A helical surface that mixes hydrocarbon with charge poses an awkward chemical problem. A binder can profit from covering leucines and valines, but it pays for stripping water from the glutamates beside them unless it offers a polar partner in return. That was the problem facing a nanobody (VHH) designed against a hemerythrin domain-containing protein from Bacillaceae.

Target sequence: MRDSLKYFWEKDGNQHFRDEEEILLPVYAKYQSSEQPEIAEMLLEHVTIRSYVQQIITSDENSVSLMNRLGQLLDSHIRKEERIIFPMIEDELPEKELQKLKPYLHVDEIPPQK

Starting nanobody: QVQLQESGGGLVQPGGSLRLSCAASGLTSGIAIMSWYRQAPGKERELVATTALSGDVTQYADSVKGRFTISRDNAKNTVSLQMNSLKPEDTAVYYCNLAQYLRRGIENYWGQGTQVTVSS

Folding the sequences together gives this model.
Amino acid sequence: MRDSLKYFWEKDGNQHFRDEEEILLPVYAKYQSSEQPEIAEMLLEHVTIRSYVQQIITSDENSVSLMNRLGQLLDSHIRKEERIIFPMIEDELPEKELQKLKPYLHVDEIPPQK
Amino acid sequence: QVQLQESGGGLVQPGGSLRLSCAASGLTSGIAIMSWYRQAPGKERELVATTALSGDVTQYADSVKGRFTISRDNAKNTVSLQMNSLKPEDTAVYYCNLAQYLRRGIENYWGQGTQVTVSS
């Protein structure tokens, strides 16, 4: 449903992407090049996901196939972050930085409220 | 600062081809994602194709897969969209977008758009 997607995106989804783009990655870039293929892929997926969300929210037409593609892309994107991106960042940062970034490296660290 | 120059639109018959180009100037260091969007009359703007300027990562809308190819020339900071087997439903204004990921945040830039019309 478009209203449920809009609520989720405005409450959680967009802010999660902004935290990665504006807090997590700039700190990582102090220690490692952010031009790695995995980071480029993550950011391309941010563009794609934002675009699909906007297209669904503003469209008068119901697009079940676009909703399904968005769901699949979100699932794979979250898995990439948990299994590849966050470990890669954790391996390259000093402990002092990791303590500051801990809330942004684990979705489960903030889970009760959704 | 960042400027996008689009070119290549026009009128073509169904089944024909066009090649759009978007040149970016004023880029700084960092990851840049360049995309083509389109907006048909009475419809919302939709993502057509996207690529990173680093790495070999691309994405296409389902409606254009197999017919459109995005490519880049990093020496010129240019992306192109080769559009083959054009259909009337591809008629739209096509926009180039650049998202530049900087240490300070994200900056988004848009071209002015170029018209593509597919009509018999």

Every structure and binding outcome here came from computation, and none was measured.

In the starting model, binder Ile31 and Ile33 in CDR1, Thr50 and Val57 in CDR2, and Tyr101 in CDR3 gathered around target Leu43 and Leu44. Each variant was built on the incumbent, the best design up to that point.

## Variant 1: G30M

Binder Gly30, in CDR1, only grazed target Glu35. Per the model, G30M probably did not alter affinity, and the starting design stayed.

The methionine also just brushed Glu35, so its extra hydrocarbon apparently found little to cover. Elsewhere, binder Gln59 gained contact with target Leu44, while binder Ile31 lost target Leu43.

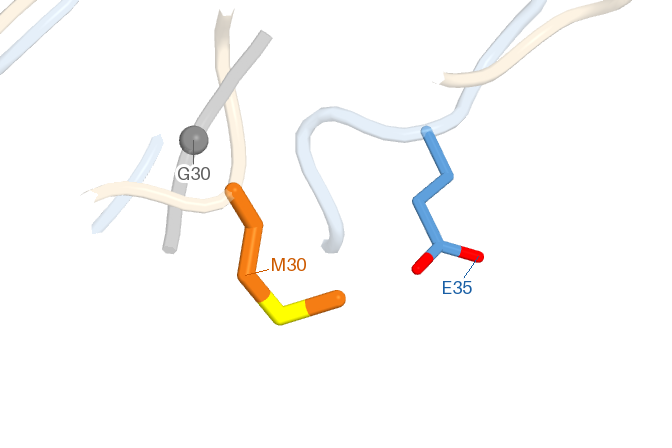
G30M beside target Glu35, with the old side chain in gray, the new one in orange and the target in blue. Throughout, dashed lines are the polar contacts of just the one model drawn; the text follows the consensus of the predictions, so the two can differ.

## Variant 2: I31F

Binder Ile31 lay against target Ser34, Glu35, Ile39 and Leu43. The I31F variant was predicted to associate about as readily as the incumbent and was not kept.

The ring retained target Ser34, Ile39 and Leu43 and exchanged Glu35 for Leu25. This spot seemed to have room for a larger hydrophobic group without rewarding it.

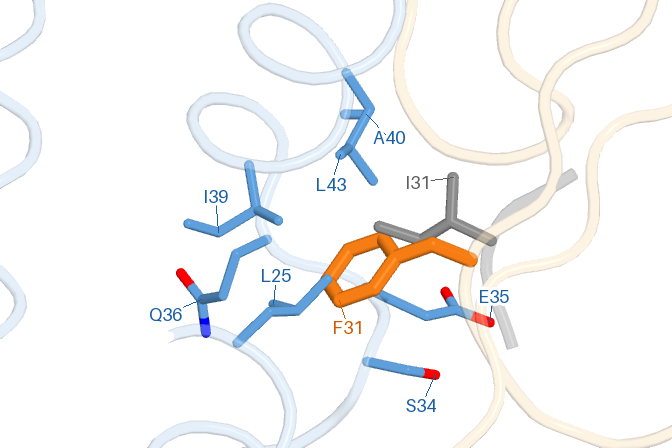
I31F among target Leu25, Ser34, Glu35, Ile39 and Leu43.

## Variant 3: S54D

Binder Ser54, in CDR2, made glancing contact with target Glu35 and Ala40. Under S54D, predicted affinity fell sharply, and the substitution was dropped.

The model could not place this variant reliably. A plausible cause was repulsion between the new carboxylate and target Glu35.

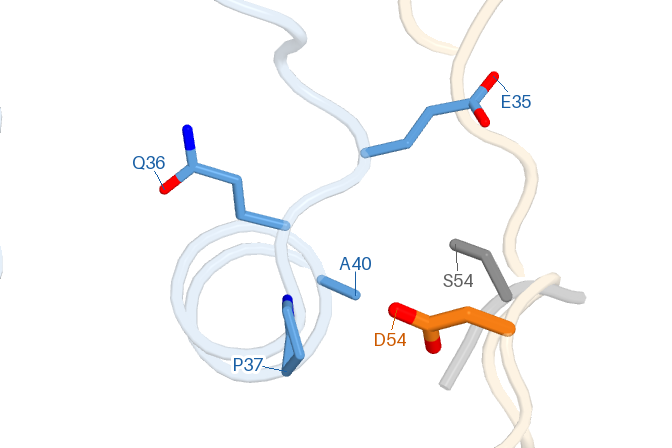
S54D laid onto the earlier design's pose, near target Glu35, Gln36, Pro37 and Ala40.

## Variant 4: A99L

Binder Ala99, in CDR3, just reached target Val47. The A99L variant was predicted to bind better and became the incumbent.

Leucine still touched Val47 only lightly. More hydrocarbon beside a valine made chemical sense, but the contacts did not explain the gain.

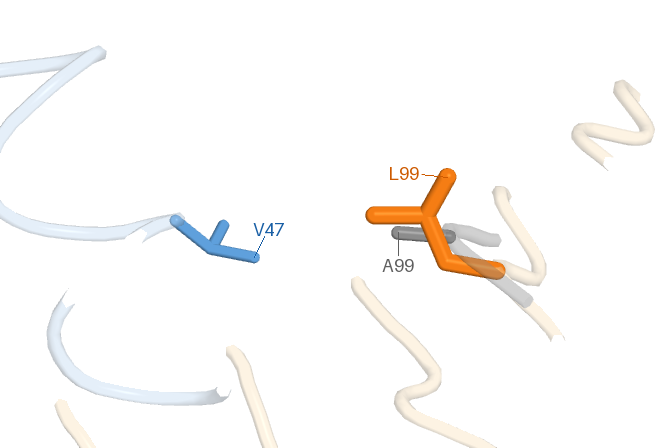
A99L next to target Val47.

## Variant 5: I33N

Binder Ile33 rested on target Leu43 and Leu44. According to the model, I33N probably lowered affinity, so isoleucine stayed.

The nanobody took a different pose, with Asn33 against target Met1 and hydrogen bonded to target Asn68. An amide was likely a poor partner for two leucine side chains, which could offer it no hydrogen bonds.

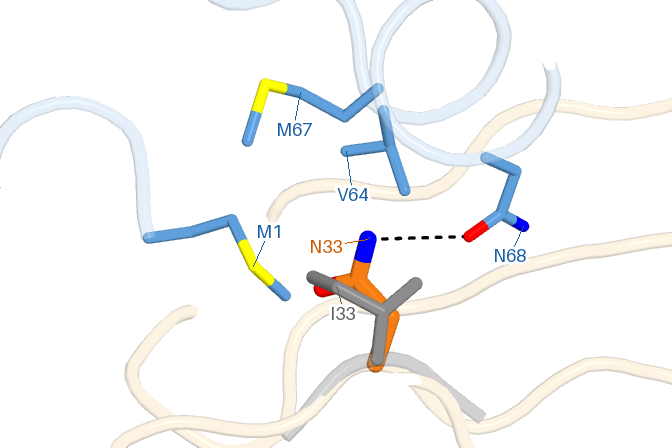
I33N with the old binder laid onto the new pose, near target Met1, Val64, Met67 and Asn68.

## Variant 6: V57K

Binder Val57, in CDR2, sat against target Glu41 and Leu44. The V57K variant was computed to associate far less readily than the incumbent and was discarded.

No dependable pose emerged. Although target Glu41 offered an opposite charge, a long, flexible lysine probably could not replace the compact cover that valine gave target Leu44.

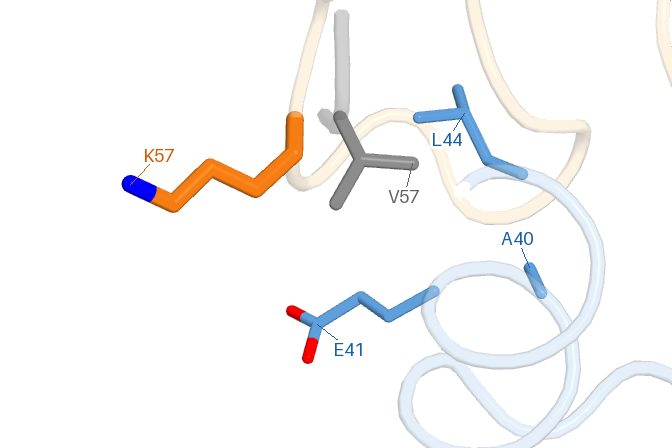
V57K laid onto the earlier design's pose, beside target Ala40, Glu41 and Leu44.

## Variant 7: A52P

Binder Ala52, in CDR2, lightly touched target Ala40 and Leu44. With A52P, modelled affinity dropped steeply, and the incumbent stood.

The binding geometry was left uncertain. Proline restricts the backbone and removes its amide hydrogen, so it may have distorted the start of the loop that carried binder Val57.

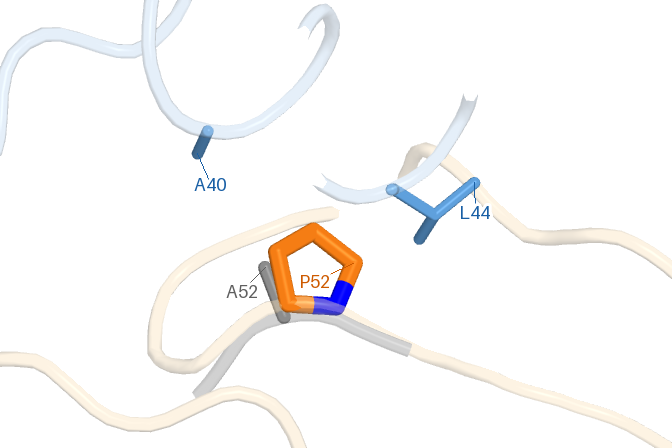
A52P laid onto the earlier design's pose, beside target Ala40 and Leu44.

## Variant 8: Y101K

Binder Tyr101, in CDR3, leaned on target Glu21 and Leu43. The Y101K variant was predicted to bind much worse and was rejected.

The model found no convincing arrangement for it. The broad ring over target Leu43 was probably worth more than any salt bridge lysine might have made with target Glu21.

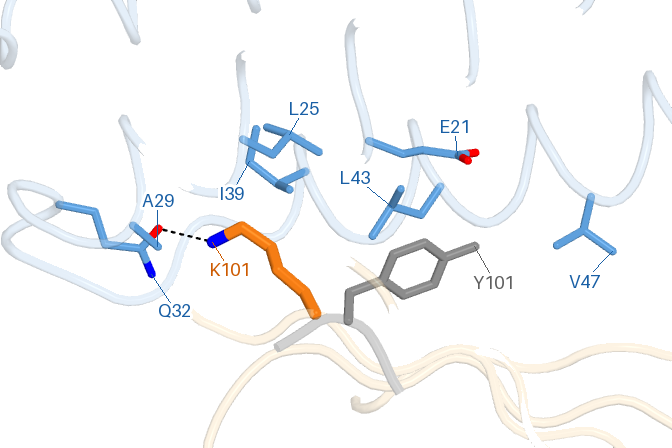
Y101K with surrounding target residues, including Glu21, Leu25, Ile39 and Leu43.

## Variant 9: R103V

Binder Arg103, also in CDR3, lay along target Ala29 and Lys30. Per the model, R103V probably left affinity about where it was, and arginine was retained.

Valine touched the same residues, which suggested that this contact needed neither a positive charge nor a long reach.

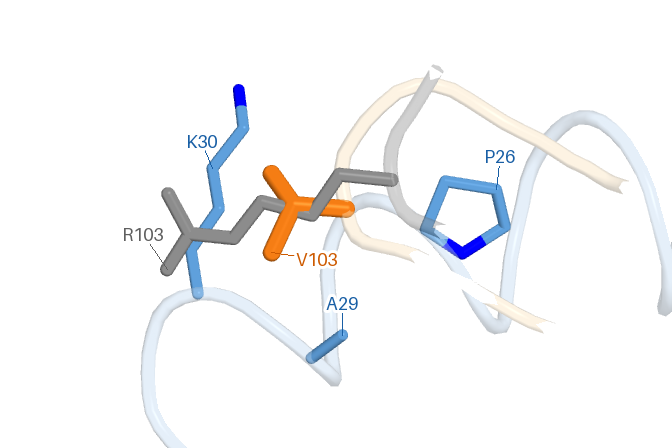
R103V near target Pro26, Ala29 and Lys30.

## Variant 10: S35L/T50N

Binder Ser35, at the end of CDR1, skimmed target Val47, and binder Thr50 rested on target Leu44. The S35L/T50N variant was expected to associate far less readily than the incumbent, so neither substitution was kept.

Leu35 now pressed against target Val47 and Asn50 still met target Leu44, while binder Ile31 lost target Ser34. Crowding by the leucine or partial burial of the amide could have been responsible, but the pairing left the cause unresolved.

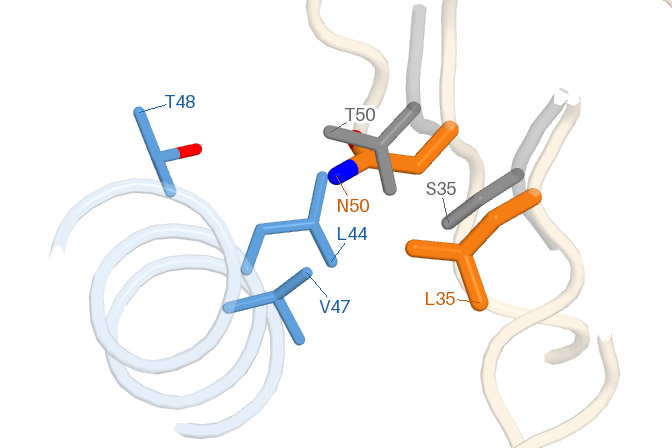
S35L/T50N beside target Leu44, Val47 and Thr48.

## Variant 11: I33M

This substitution put a flexible hydrophobic side chain where binder Ile33 covered target Leu43 and Leu44. Under I33M, computed affinity went down, and the incumbent remained.

The pose changed, bringing Met33 against target Val64, Met67 and Asn68. Since both a polar and a nonpolar replacement had fared worse, the branched shape of isoleucine probably mattered as well as its hydrophobicity.

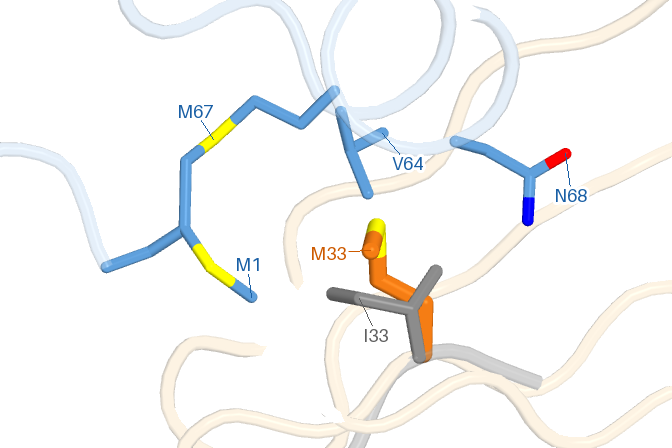
I33M with the old binder laid onto the new pose, near target Met1, Val64, Met67 and Asn68.

## Variant 12: L99Q/I106D

In CDR3, binder Leu99 grazed target Val47, and binder Ile106 lay against target Glu21. The L99Q/I106D variant was predicted to bind about as well and was not carried forward.

Gln99 made fuller contact with target Val47, and binder Leu102 gained target Leu25 and Pro26. Asp106, however, sat near the like charge of target Glu22. Better packing and new repulsion may have cancelled out.

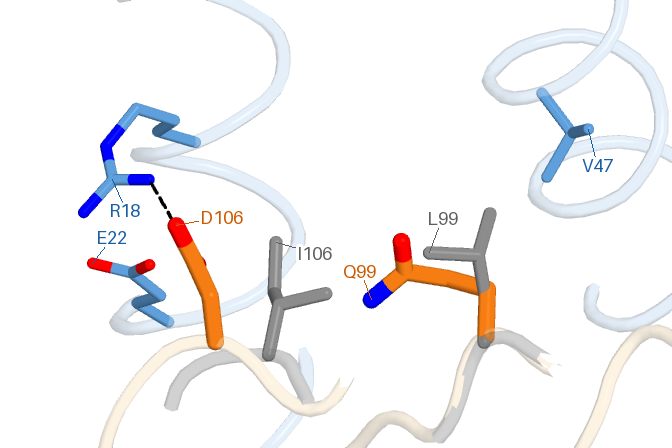
L99Q/I106D with the old binder laid onto the new pose, near target Arg18, Glu22 and Val47.

## Variant 13: G55V

Binder Gly55, in CDR2, had no consistent contact with the target. By the model's estimate, G55V probably boosted affinity, and it joined A99L in the incumbent.

Valine settled onto target Pro37 and Ala40, where a loop led into the helix. It likely helped by covering a small nonpolar patch that glycine had no side chain to reach.

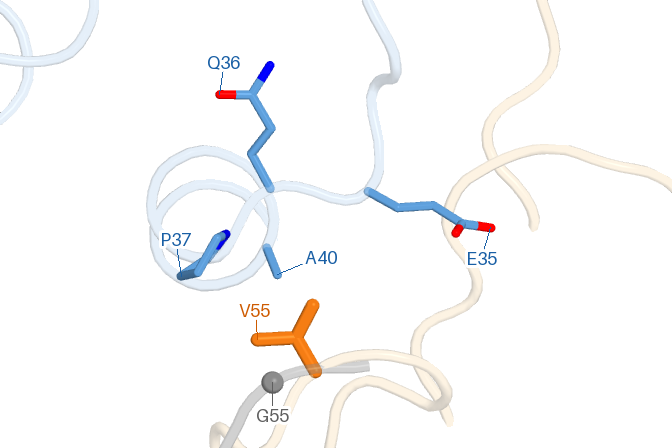
G55V beside target Glu35, Gln36, Pro37 and Ala40.

## Variant 14: A52S

A52S added a hydroxyl to binder Ala52, which had brushed target Ala40 and Leu44. The variant was predicted to associate less readily than the incumbent and was set aside.

The nanobody docked differently, with Ser52 only skimming target Met1 and Val64. Together with the proline result, this suggested a need for a small nonpolar residue with an ordinary backbone.

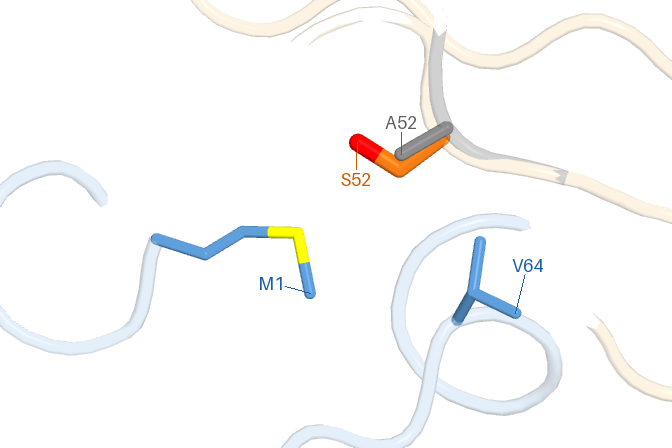
A52S with the old binder laid onto the new pose, near target Met1 and Val64.

## Variant 15: I31L/A32I

In CDR1, binder Ile31 touched target Ser34, Glu35, Ile39 and Leu43, whereas binder Ala32 made no lasting contact. Under I31L/A32I, predicted affinity went up, and both substitutions entered the incumbent.

Leu31 kept target Glu35 and Leu43, and Ile32 stayed off the interface. Farther away, binder Ser54 gained a hydrogen bond to target Glu35, binder Val57 reached target Pro37, and binder Glu46 met target Gln55, although binder Leu47 lost its packing against target Ser51. The pair may have subtly reseated the nanobody, but neither substitution could be credited alone.

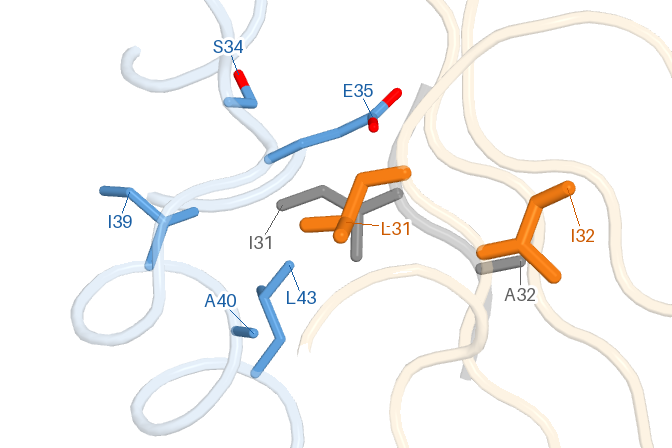
I31L/A32I near target Ser34, Glu35, Ile39, Ala40 and Leu43.

## Variant 16: Q59P/Y101F

Binder Gln59, in CDR2, lay across target Leu44 and Glu45 and hydrogen bonded to target Thr48. Binder Tyr101 met target Glu21 and Leu43. The Q59P/Y101F variant was modelled as binding far worse and was dropped.

No trustworthy pose was obtained. Proline removed a hydrogen bonding side chain and may have strained the backbone, while phenylalanine removed the ring's hydroxyl. Either or both could have caused the decline.

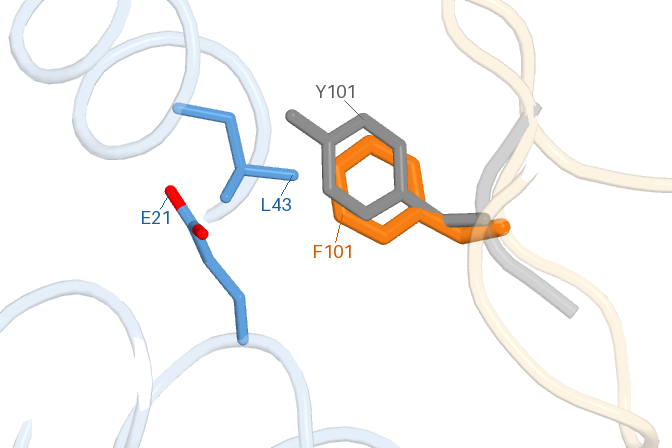
Y101F, with the variant laid onto the earlier design's pose, beside target Glu21 and Leu43.

## Variant 17: V57N

Binder Val57 by now contacted target Pro37, Ala40, Glu41 and Leu44. Per the model, V57N probably lowered affinity a great deal, so valine stayed.

The pose shifted, placing Asn57 against target Met1 and Val64 with a hydrogen bond to the backbone of target Asn62. Binder Leu31, Glu46 and Leu47 lost their respective contacts with target Glu35, Gln55 and Thr48. As with lysine, a polar group seemed ill suited to the largely nonpolar surface that valine had covered.

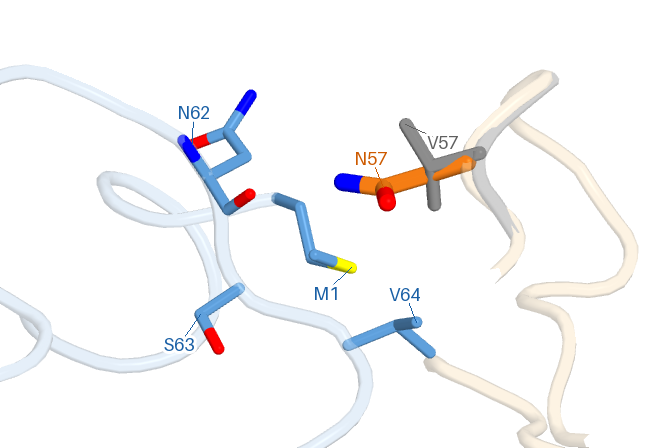
V57N with the old binder laid onto the new pose, near target Met1, Asn62, Ser63 and Val64.

## The resulting design

The best design was variant 15, which carried I31L/A32I/G55V/A99L. It was predicted to bind far better than the starting nanobody, with a confidently modelled interface.

Final sequence: QVQLQESGGGLVQPGGSLRLSCAASGLTSGLIIMSWYRQAPGKERELVATTALSVDVTQYADSVKGRFTISRDNAKNTVSLQMNSLKPEDTAVYYCNLLQYLRRGIENYWGQGTQVTVSS

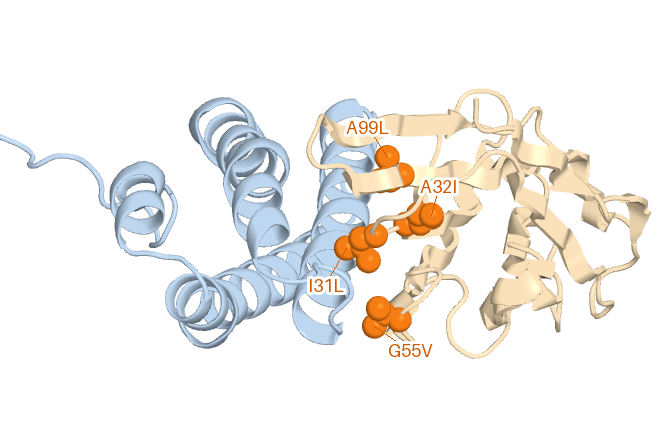
The final complex, with the target in pale blue, the binder in pale orange and the I31L/A32I/G55V/A99L side chains as orange spheres.

The predictions favored closely fitting, mostly nonpolar cover for target Leu43 and Leu44. On the binder, that meant branched Ile33 and Val57, small Ala52, aromatic Tyr101 and a hydrophobic residue at position 31. Binder Val55 extended the cover over target Pro37 and Ala40. Leucine over alanine at binder position 99 and the Leu31/Ile32 pair were also favored, for less evident reasons.

Around that center, the preferred design made polar contacts: hydrogen bonds from binder Ser54 to target Glu35 and from binder Gln59 to target Thr48, and a salt bridge from binder framework Asp62 to target Arg69, which no variant tested. Binder positions 30 and 103 tolerated the substitutions tried.

The predictions argued against an acid at binder position 54, polar or charged residues at 33, 52 and 57, methionine at 33, proline at 52, and the pairs S35L/T50N and Q59P/Y101F. They also disfavored lysine at 57 or 101, where a neighboring target glutamate seemed too little reason to give up a side chain that covered a leucine.